The site on this phosphoglycolate phosphatase from Gammaproteobacteria mixes two kinds of chemistry. Across a stretch of helix, loop and strand, leucines, valines and a proline lie close to acidic side chains and a histidine. A binder has to cover the nonpolar surface without stranding the polar groups that it takes away from water.

Target sequence: MLGKPKGILFDLDGTLLDTARDLGNALNWVLSCHQQPTCEYEVYRNIASDGSQGLLEIGFGQRLAQFDLDTLKAQFLARYEQQICIDTVSFDGVTTLIDGLNSANIPWGIVTNKPQWLTELLLPHFTEFDACKVVVSGDTLAKRKPHPLPLTYAADVIDIAPEHIWYIGDAKRDIDAAKAANMTSVVANYGYIGPEHQASSWNADLYIDQPQTILQHL

The binder is a nanobody of 124 residues, starting from: QVQLQESGGGLEQAGDSLRLSCAASGLTFIFAMMGWFRQAPGKEREFVAYIIMSRGSTYYTNSVKGRFTISRDNAKNTVYLQMNSLKPEDTAVYYCARIASERPEELLRRAAYWGQGTQVTVSS

Here is the predicted structure of the unmutated complex.
């Protein structure tokens, strides 16, 4: 049923990199600056991939309407930029997976909705990613996930037909994008997924609990 | 595997100029940060300059600011260090490395893929 991948594309936040704490720290800094209660990790973790909009919504709650959203977003992004990689690490098993792909000469890349300017500040911190063949950020092209364009563009860059590519992500938009691009869709169960997401209903081709599980399919 | 090879070192007089090159092979990731370090005899290796390959943004240690220029040629996968107004205190082995953090306390500690180094000697 499931063929062997000739190429692999990954989401970044919640899939390769555990970024939630740095994002939550930026949220809590903004909340404190506005004399608002801070938000616990358990509350914001599972929406960390939704960016500044989603984090500000969960942190401020109904009070968000009392503030200028554009100002809060600017403050959030400025703080996150200043503290880009304090607590961010690769998820357990990611380094093993990437080393395995590199040793097997399987091209791989990153497709993220994260803005390019933040992506290019963050990724240098991870030398294990230096063999990455393509990075598509949220504003690199005219469309972003769940639209298939970032995935089909990345497929062209690595020169692999989409039906031989696996896309791994932790959000419904990732699975929707992969399906629309005619790629194998893989859910990173270890990512920012809670019971409220009902990830089994996304009908992905594969669900993985550890990144290195992918090596068994090569 | 990323491999770095420095070249262009030599013996110069104070006030002269010299251009170092660092050729990278195996580095296809355009978001990499590349840097130059130097080690004078009996001293610890110290940071000189870095460049972000994708943007061309640069940063310099204070002692070389205004005299040294780091640059890149992405098509050749090469980083350069143009050293002008050389001083005897610039005498060192110069190393190219991949930098994994822009934070000052991590520059040397987290540098990787070190080249073999190239000797620059500046006589008074």
């Amino acid at each position: 049923m499931l063929g062997k991948p000739k190429g692999i594309l990954f989401d970044l936040d919640g899939t390769l990199l555990d970024t939630a704490r740095d994002l939550g720290n930026a949220l809590n800094w903004v909340l404190s600056c506005h004399q608002q209660p801070t938000c616990e990790y358990e509350v914001y973790r599972n929406i960390a991939s939704d960016g500044s909009q989603g984090l500000l919504e969960i942190g401020f709650g109904q009070r968000l309407a009392q503030f200028d959203l554009d100002t809060l977003k600017a403050q959030f992004l400025a703080r996150y930029e200043q503290q880009i990689c304090i607590d961010t690490v690769s998820f357990d098993g990611v380094t093993t997976l990437i080393d395995g792909l590199n040793s097997a000469n399987i091209p791989w890349g990153i497709v993220t909705n994260k803005p390019q300017w933040l992506t290019e500040l963050l990724l240098p911190h991870f030398t294990e990613f230096d063999a990455c063949k393509v990075v598509v950020s949220g504003d690199t092209l005219a469309k972003r996930k769940p639209h298939p364009l970032p995935l089909t563009y990345a497929a062209d860059v690595i020169d692999i037909a989409p039906e031989h590519i696996w896309y791994i992500g932790d959000a419904k938009r990732d699975i929707d994008a992969a399906k629309a691009a005619n790629m194998t869709s893989v859910v990173a169960n270890y990512g920012y997924i809670g019971p409220e997401h009902q990830a089994s209903s996304w009908n992905a081709d594969l669900y993985i609990d550890q990144p290195q599980t992918i090596l068994q399919h090569l | 595997q990323v491999q770095l090879q420095e070249s262009g070192g030599g013996l110069e007089q104070a006030g002269d100029s010299l251009r170092l090159s660092c050729a990278a092979s195996g580095l296809t990731f355009i978001f990499a940060m590349m840097g130059w370090f130097r080690q004078a005899p009996g001293k610890e290796r110290e940071f000189v300059a870095y460049i972000i390959m994708s943007r061309g943004s640069t940063y310099y240690t204070n002692s070389v600011k205004g005299r040294f220029t780091i640059s890149r040629d992405n098509a050749k996968n090469t980083v350069y260090l143009q050293m002008n107004s050389l001083k005897p205190e610039d005498t060192a082995v110069y190393y190219c490395a991949r930098i994994a953090s822009e934070r000052p306390e991590e520059l040397l500690r987290r540098a990787a893929y070190w080249g073999q180094g190239t000797q620059v000697t500046v006589s008074s």

Numbering runs sequentially along each chain, with no antibody scheme. All structures and binding changes here are computed, and none is measured.

## Trial 1: Position 98

Arg98Phe replaces a binder CDR3 arginine that lies against the target's Pro124 and Thr127, hydrogen-bonds to the Pro124 backbone and forms a salt bridge with Asp130. The edit is predicted to weaken binding greatly, and Arg98 stays. The variant cannot be placed reliably on the target. A phenyl ring offers neither charge nor hydrogen-bond donors, so losing those polar links is the likely cause.

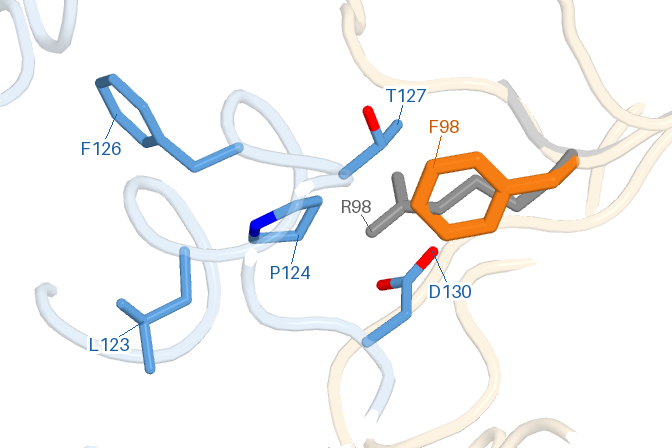
Arg98Phe is laid onto the earlier design's pose near Pro124, Thr127 and Asp130, with the old side chain gray, the new one orange and target residues blue. Each close-up shows one of several predicted models, with close polar atoms joined by dashes; the description keeps to bonds found in a majority of the models.

## Trial 2: Position 110

Arg110His changes another binder CDR3 arginine, which hydrogen-bonds to the backbone of the target's His125. In the model this seems to hurt binding, and the edit is dropped. His110 makes no lasting contact, although the binder's Ala100 now rests against His125. Histidine is probably too short to reach the backbone as arginine does.

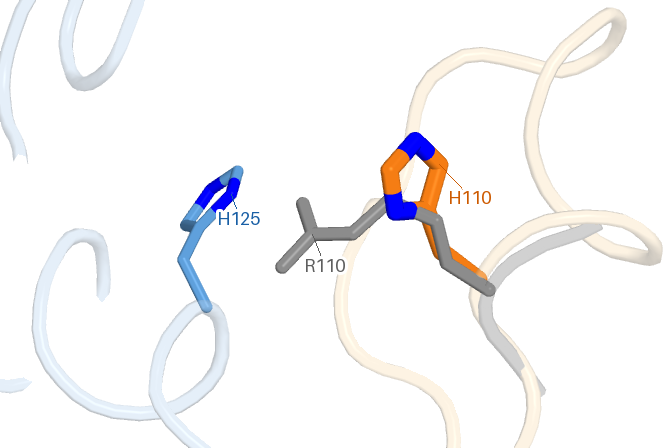
Arg110His is shown with the target's His125.

## Trial 3: Position 33

Met33Ile alters a binder CDR1 residue that sits against the target's Pro124. The variant shows a predicted gain in affinity and becomes the working design. Ile33 keeps the proline contact, and the binder's Ala100 settles against His125. A stiffer, branched side chain may fit the proline ring at less cost in flexibility, though the contacts alone do not establish this.

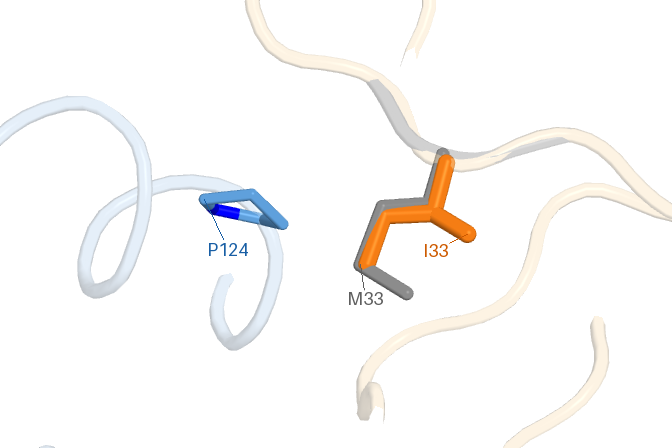
Met33Ile is shown with the target's Pro124.

## Trial 4: Position 99

Ile99Trp enlarges a binder CDR3 residue that only grazes the target's Pro124. With this edit, binding is likely to be much poorer, so Ile99 remains. No dependable pose emerges, leaving no contacts to explain the loss. The bulky indole may disturb the loop that presents the binder's Arg98 and Ala100.

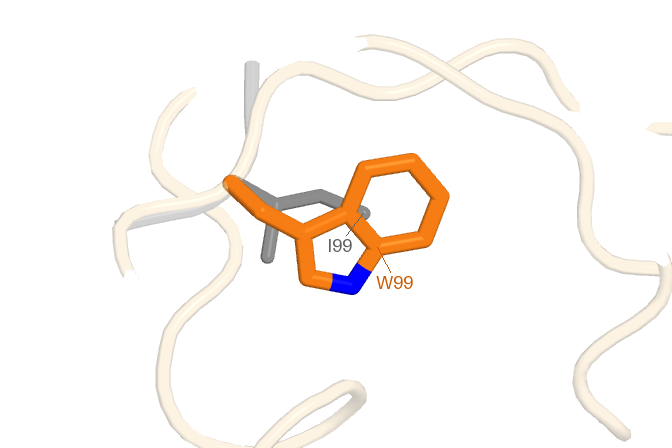
Ile99Trp is shown alone, as no target residue is close enough to be drawn.

## Trial 5: Position 101

Ser101Tyr puts an aromatic ring where the binder's CDR3 just brushes the target's His125. Predicted binding is far weaker than for the working design, which keeps its serine. Again the model finds no trustworthy placement. Tyrosine could crowd the neighbouring binder residues Ala100 and Glu102, which both hydrogen-bond to His125.

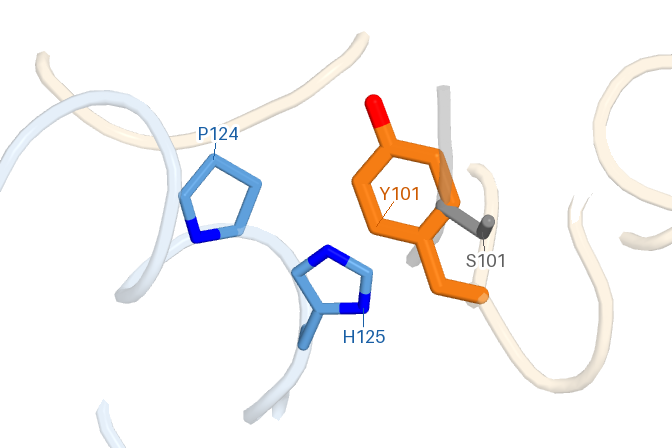
Ser101Tyr is shown with the target's Pro124 and His125.

## Trial 6: Position 29

Phe29Arg edits the binder's CDR1. Phe29 touches the target's Leu123, Asp130 and Cys132 in the starting design, but has no consistent partner in the working design. The edit is predicted to leave binding about as it is, and is not carried forward. Arg29 finds no consistent partner either, despite the nearby Asp130, so the swap apparently trades one idle side chain for another.

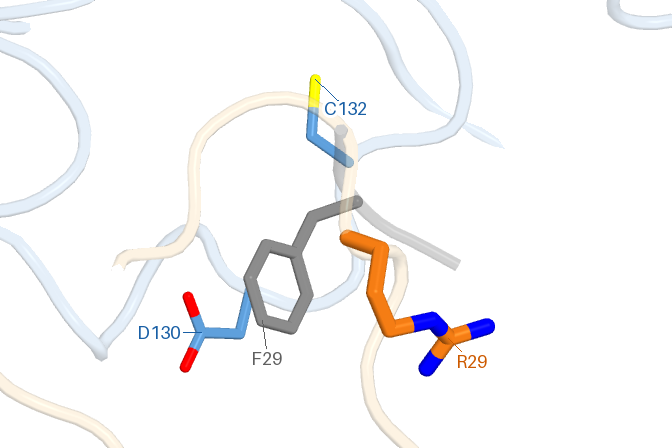
Phe29Arg is shown with the target's Asp130 and Cys132.

## Trial 7: Position 29 again

Phe29Leu gives the same unengaged binder position a smaller aliphatic side chain. It seems to help modelled binding and joins the working design. Leu29 lies against the target's Asp130, while the binder's Phe31 moves off Glu120 and Leu123 and onto Cys132 and Val134. Leucine may fit where neither phenylalanine nor arginine settles, letting CDR1 reseat along the target's strand.

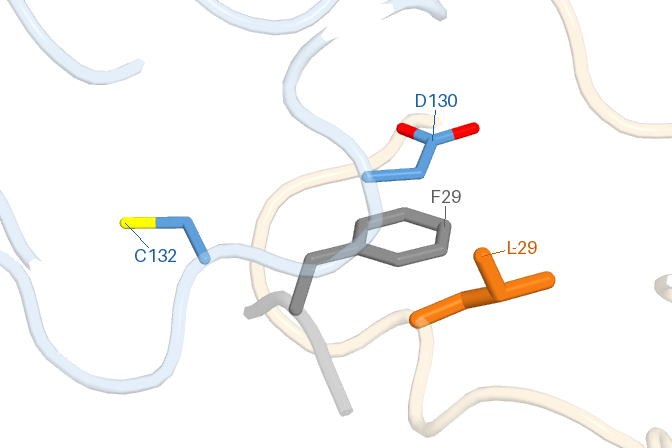
Phe29Leu is shown with the target's Asp130 and Cys132.

## Trial 8: Positions 31 and 55

Phe31Met/Arg55Phe changes two binder loops. Phe31 in CDR1 touches the target's Cys132, Val134 and Val135, and Arg55 in CDR2 lies along Glu120 and forms a salt bridge with it. The pair gives a computed loss in affinity and is set aside. Met31 contacts Leu123, Cys132 and Val135, and Phe55 still touches Glu120 but cannot pair with its charge. The missing salt bridge is a plausible cause, although this trial alone cannot separate the edits.

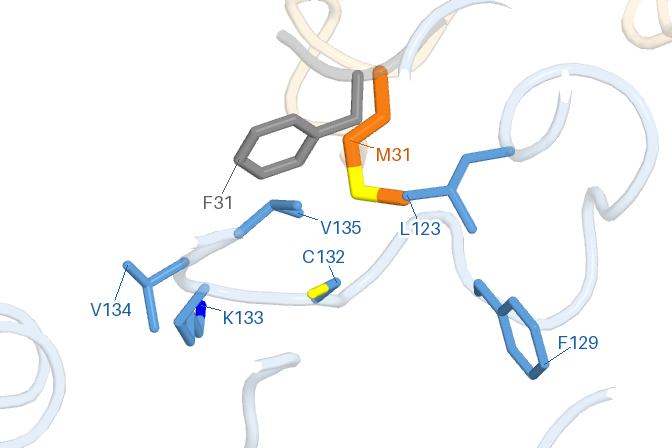
Phe31Met is shown with target residues including Leu123, Cys132, Val134 and Val135.

## Trial 9: Position 31

Phe31Met now comes alone, again replacing the binder ring that touches the target's Cys132, Val134 and Val135. Binding is likely to be better with this edit, and it is kept. Met31 reaches Glu120, Leu123 and Val135, which suggests that a flexible chain suits the surface between helix and strand better than a rigid ring. The comparison also points to Arg55Phe as the harmful edit in the previous trial.

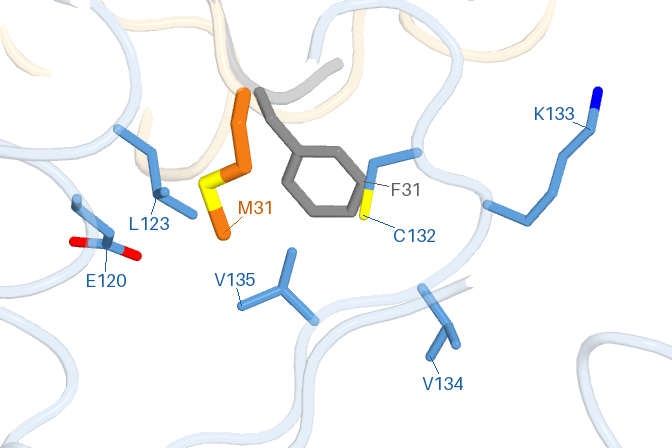
Phe31Met is shown with target residues including Glu120, Leu123 and Val135.

## Trial 10: Position 102

Glu102Thr shortens a binder CDR3 side chain that hydrogen-bonds to the target's His125. The prediction is weakened binding relative to the working design, so Glu102 stays. Thr102 hardly reaches the histidine, and the backbone hydrogen bond from the binder's Ala100 to His125 disappears too. Glutamate's length and carboxylate probably help hold this whole loop segment in place.

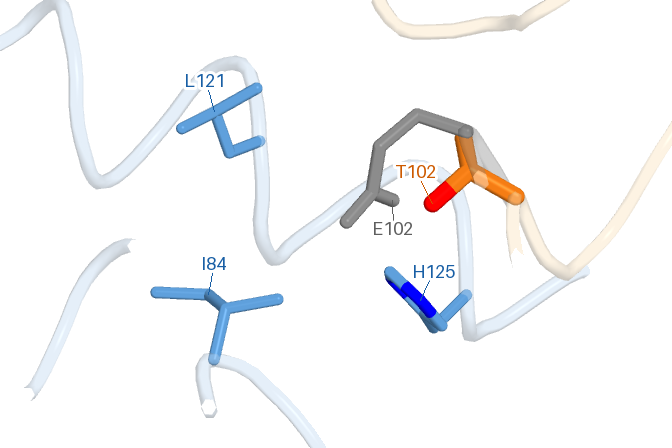
Glu102Thr is shown with the target's Ile84, Leu121 and His125.

## Trial 11: Positions 29 and 52

Leu29Met/Ile52Met replaces the binder's Leu29, which rests on the target's Asp130, and Ile52 in CDR2, which skims Glu120 and Leu121. Together they are predicted to strengthen binding, and both enter the working design. Met29 keeps the Asp130 contact, while Met52 sits firmly against Glu120 and Leu121. The longer reach at 52 may close a gap over the helix, but neither edit is tried alone, so neither can take the credit.

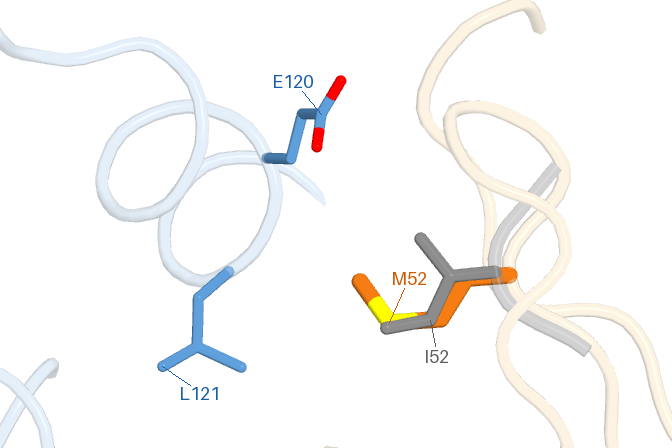
Ile52Met is shown with the target's Glu120 and Leu121.

## Trial 12: Position 54

Ser54Leu enlarges a binder CDR2 residue that touches the target's Glu120. This seems to hurt predicted binding and is not kept. Leu54 adds contacts with Thr119 and Val135, and the binder's CDR1 rearranges: Thr28 makes a backbone hydrogen bond with Asp130, Ile30 meets Lys133 and Met31 meets Phe129. Meanwhile Leu27 loses Ala131, Met29 loses Asp130 and Met31 loses Glu120. Leucine may compete for the space Met31 occupies, so the new contacts come at the price of a better fit.

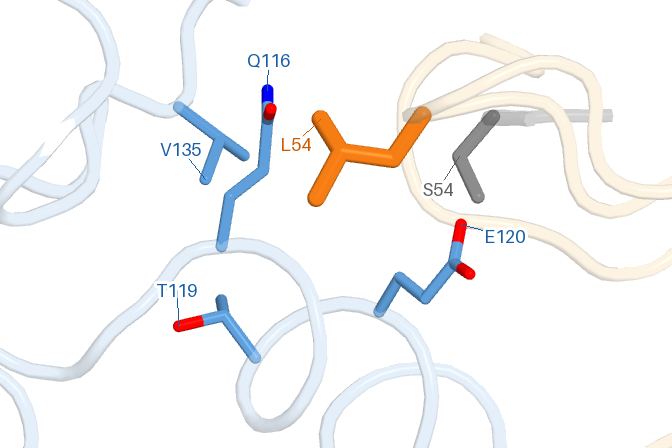
Ser54Leu is shown with the target's Gln116, Thr119, Glu120 and Val135.

## Trial 13: Positions 27 and 54

Leu27Asp/Ser54Ile changes the binder's Leu27, which lies against the target's Asp130 and Ala131, along with Ser54 beside Glu120. The computed result is a loss in affinity, and the working design is unchanged. Asp27 forms a salt bridge with Lys133, which the binder's Ile30 also touches, and Ile54 stays on Glu120. However, the binder's Met52 leaves Glu120, and Arg55 loses a hydrogen bond to the backbone of the target's Trp117. Bulk at 54 may again displace its neighbours, though the loss of Leu27's contacts could also be responsible.

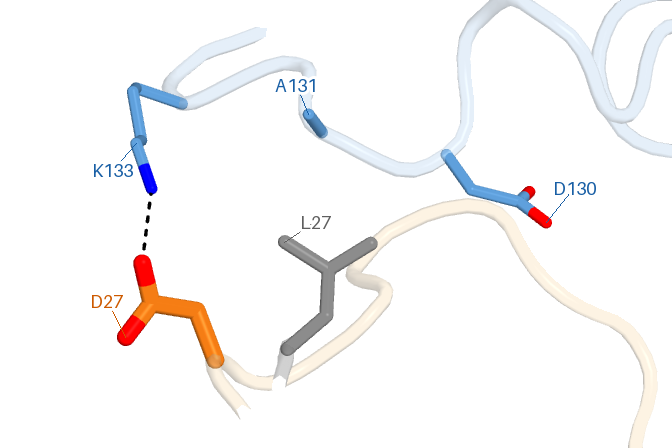
Leu27Asp is shown with the target's Asp130, Ala131 and Lys133.

## Trial 14: Positions 55 and 113

Arg55Leu/Tyr113Phe edits two polar binder residues. Arg55 lies along the target's Trp117 and Glu120, hydrogen-bonding to the backbone of the first and forming a salt bridge with the second, while Tyr113 in CDR3 hydrogen-bonds to Asp130. With both edits, binding is likely to be much poorer, and neither is kept. Leu55 merely touches Glu120 and Phe113 rests on Thr127, while the binder's Met29 loses Asp130 and Met52 loses Glu120. Removing polar partners from both acids probably loosens the interface, but each edit's share is unknown.

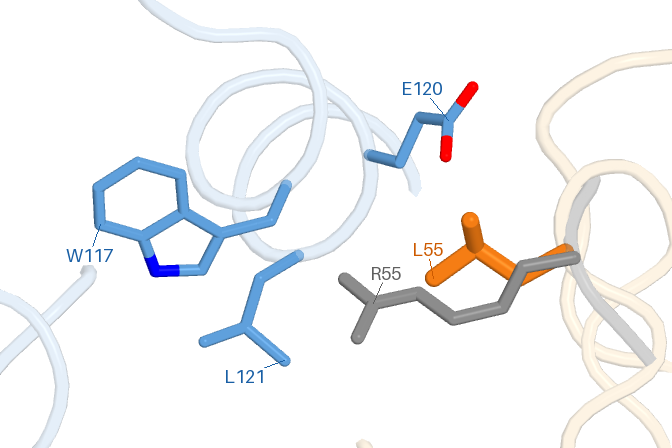
Arg55Leu is shown with the target's Trp117, Glu120 and Leu121.

## What this target wants

The best design is the working design from trial 11, carrying Phe29Met/Phe31Met/Met33Ile/Ile52Met. It has a confidently modelled interface and is predicted to bind far better than the start.

Final sequence: QVQLQESGGGLEQAGDSLRLSCAASGLTMIMAIMGWFRQAPGKEREFVAYIMMSRGSTYYTNSVKGRFTISRDNAKNTVYLQMNSLKPEDTAVYYCARIASERPEELLRRAAYWGQGTQVTVSS

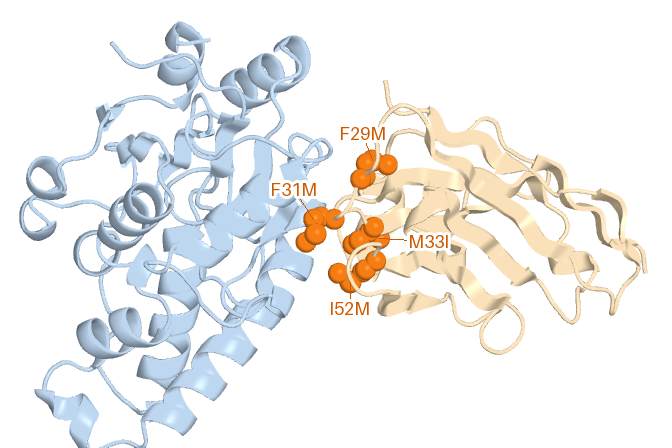
The final complex shows the target in pale blue and the binder in pale orange, with side chains that differ from the start as orange spheres.

The predictions favor keeping long polar side chains as anchors. The binder's Arg98 serves the target's Asp130 and the Pro124 backbone, Arg55 serves Glu120 and the Trp117 backbone, and Glu102 and Arg110 hold His125. Tyr113 also bonds to Asp130, though its value is not isolated.

Around these anchors, the predictions favor aliphatic side chains of moderate size: binder Ile33 on the target's Pro124, Met31 across Leu123 and Val135, and leucine or methionine at 29 beside Asp130. Met52 over Glu120 and Leu121 is supported only as part of a pair.

They argue against shortening the anchors or making them nonpolar, placing large aromatics at binder positions 99 and 101, and adding branched bulk at 54. A new contact is expected to help only if the surrounding fit survives it.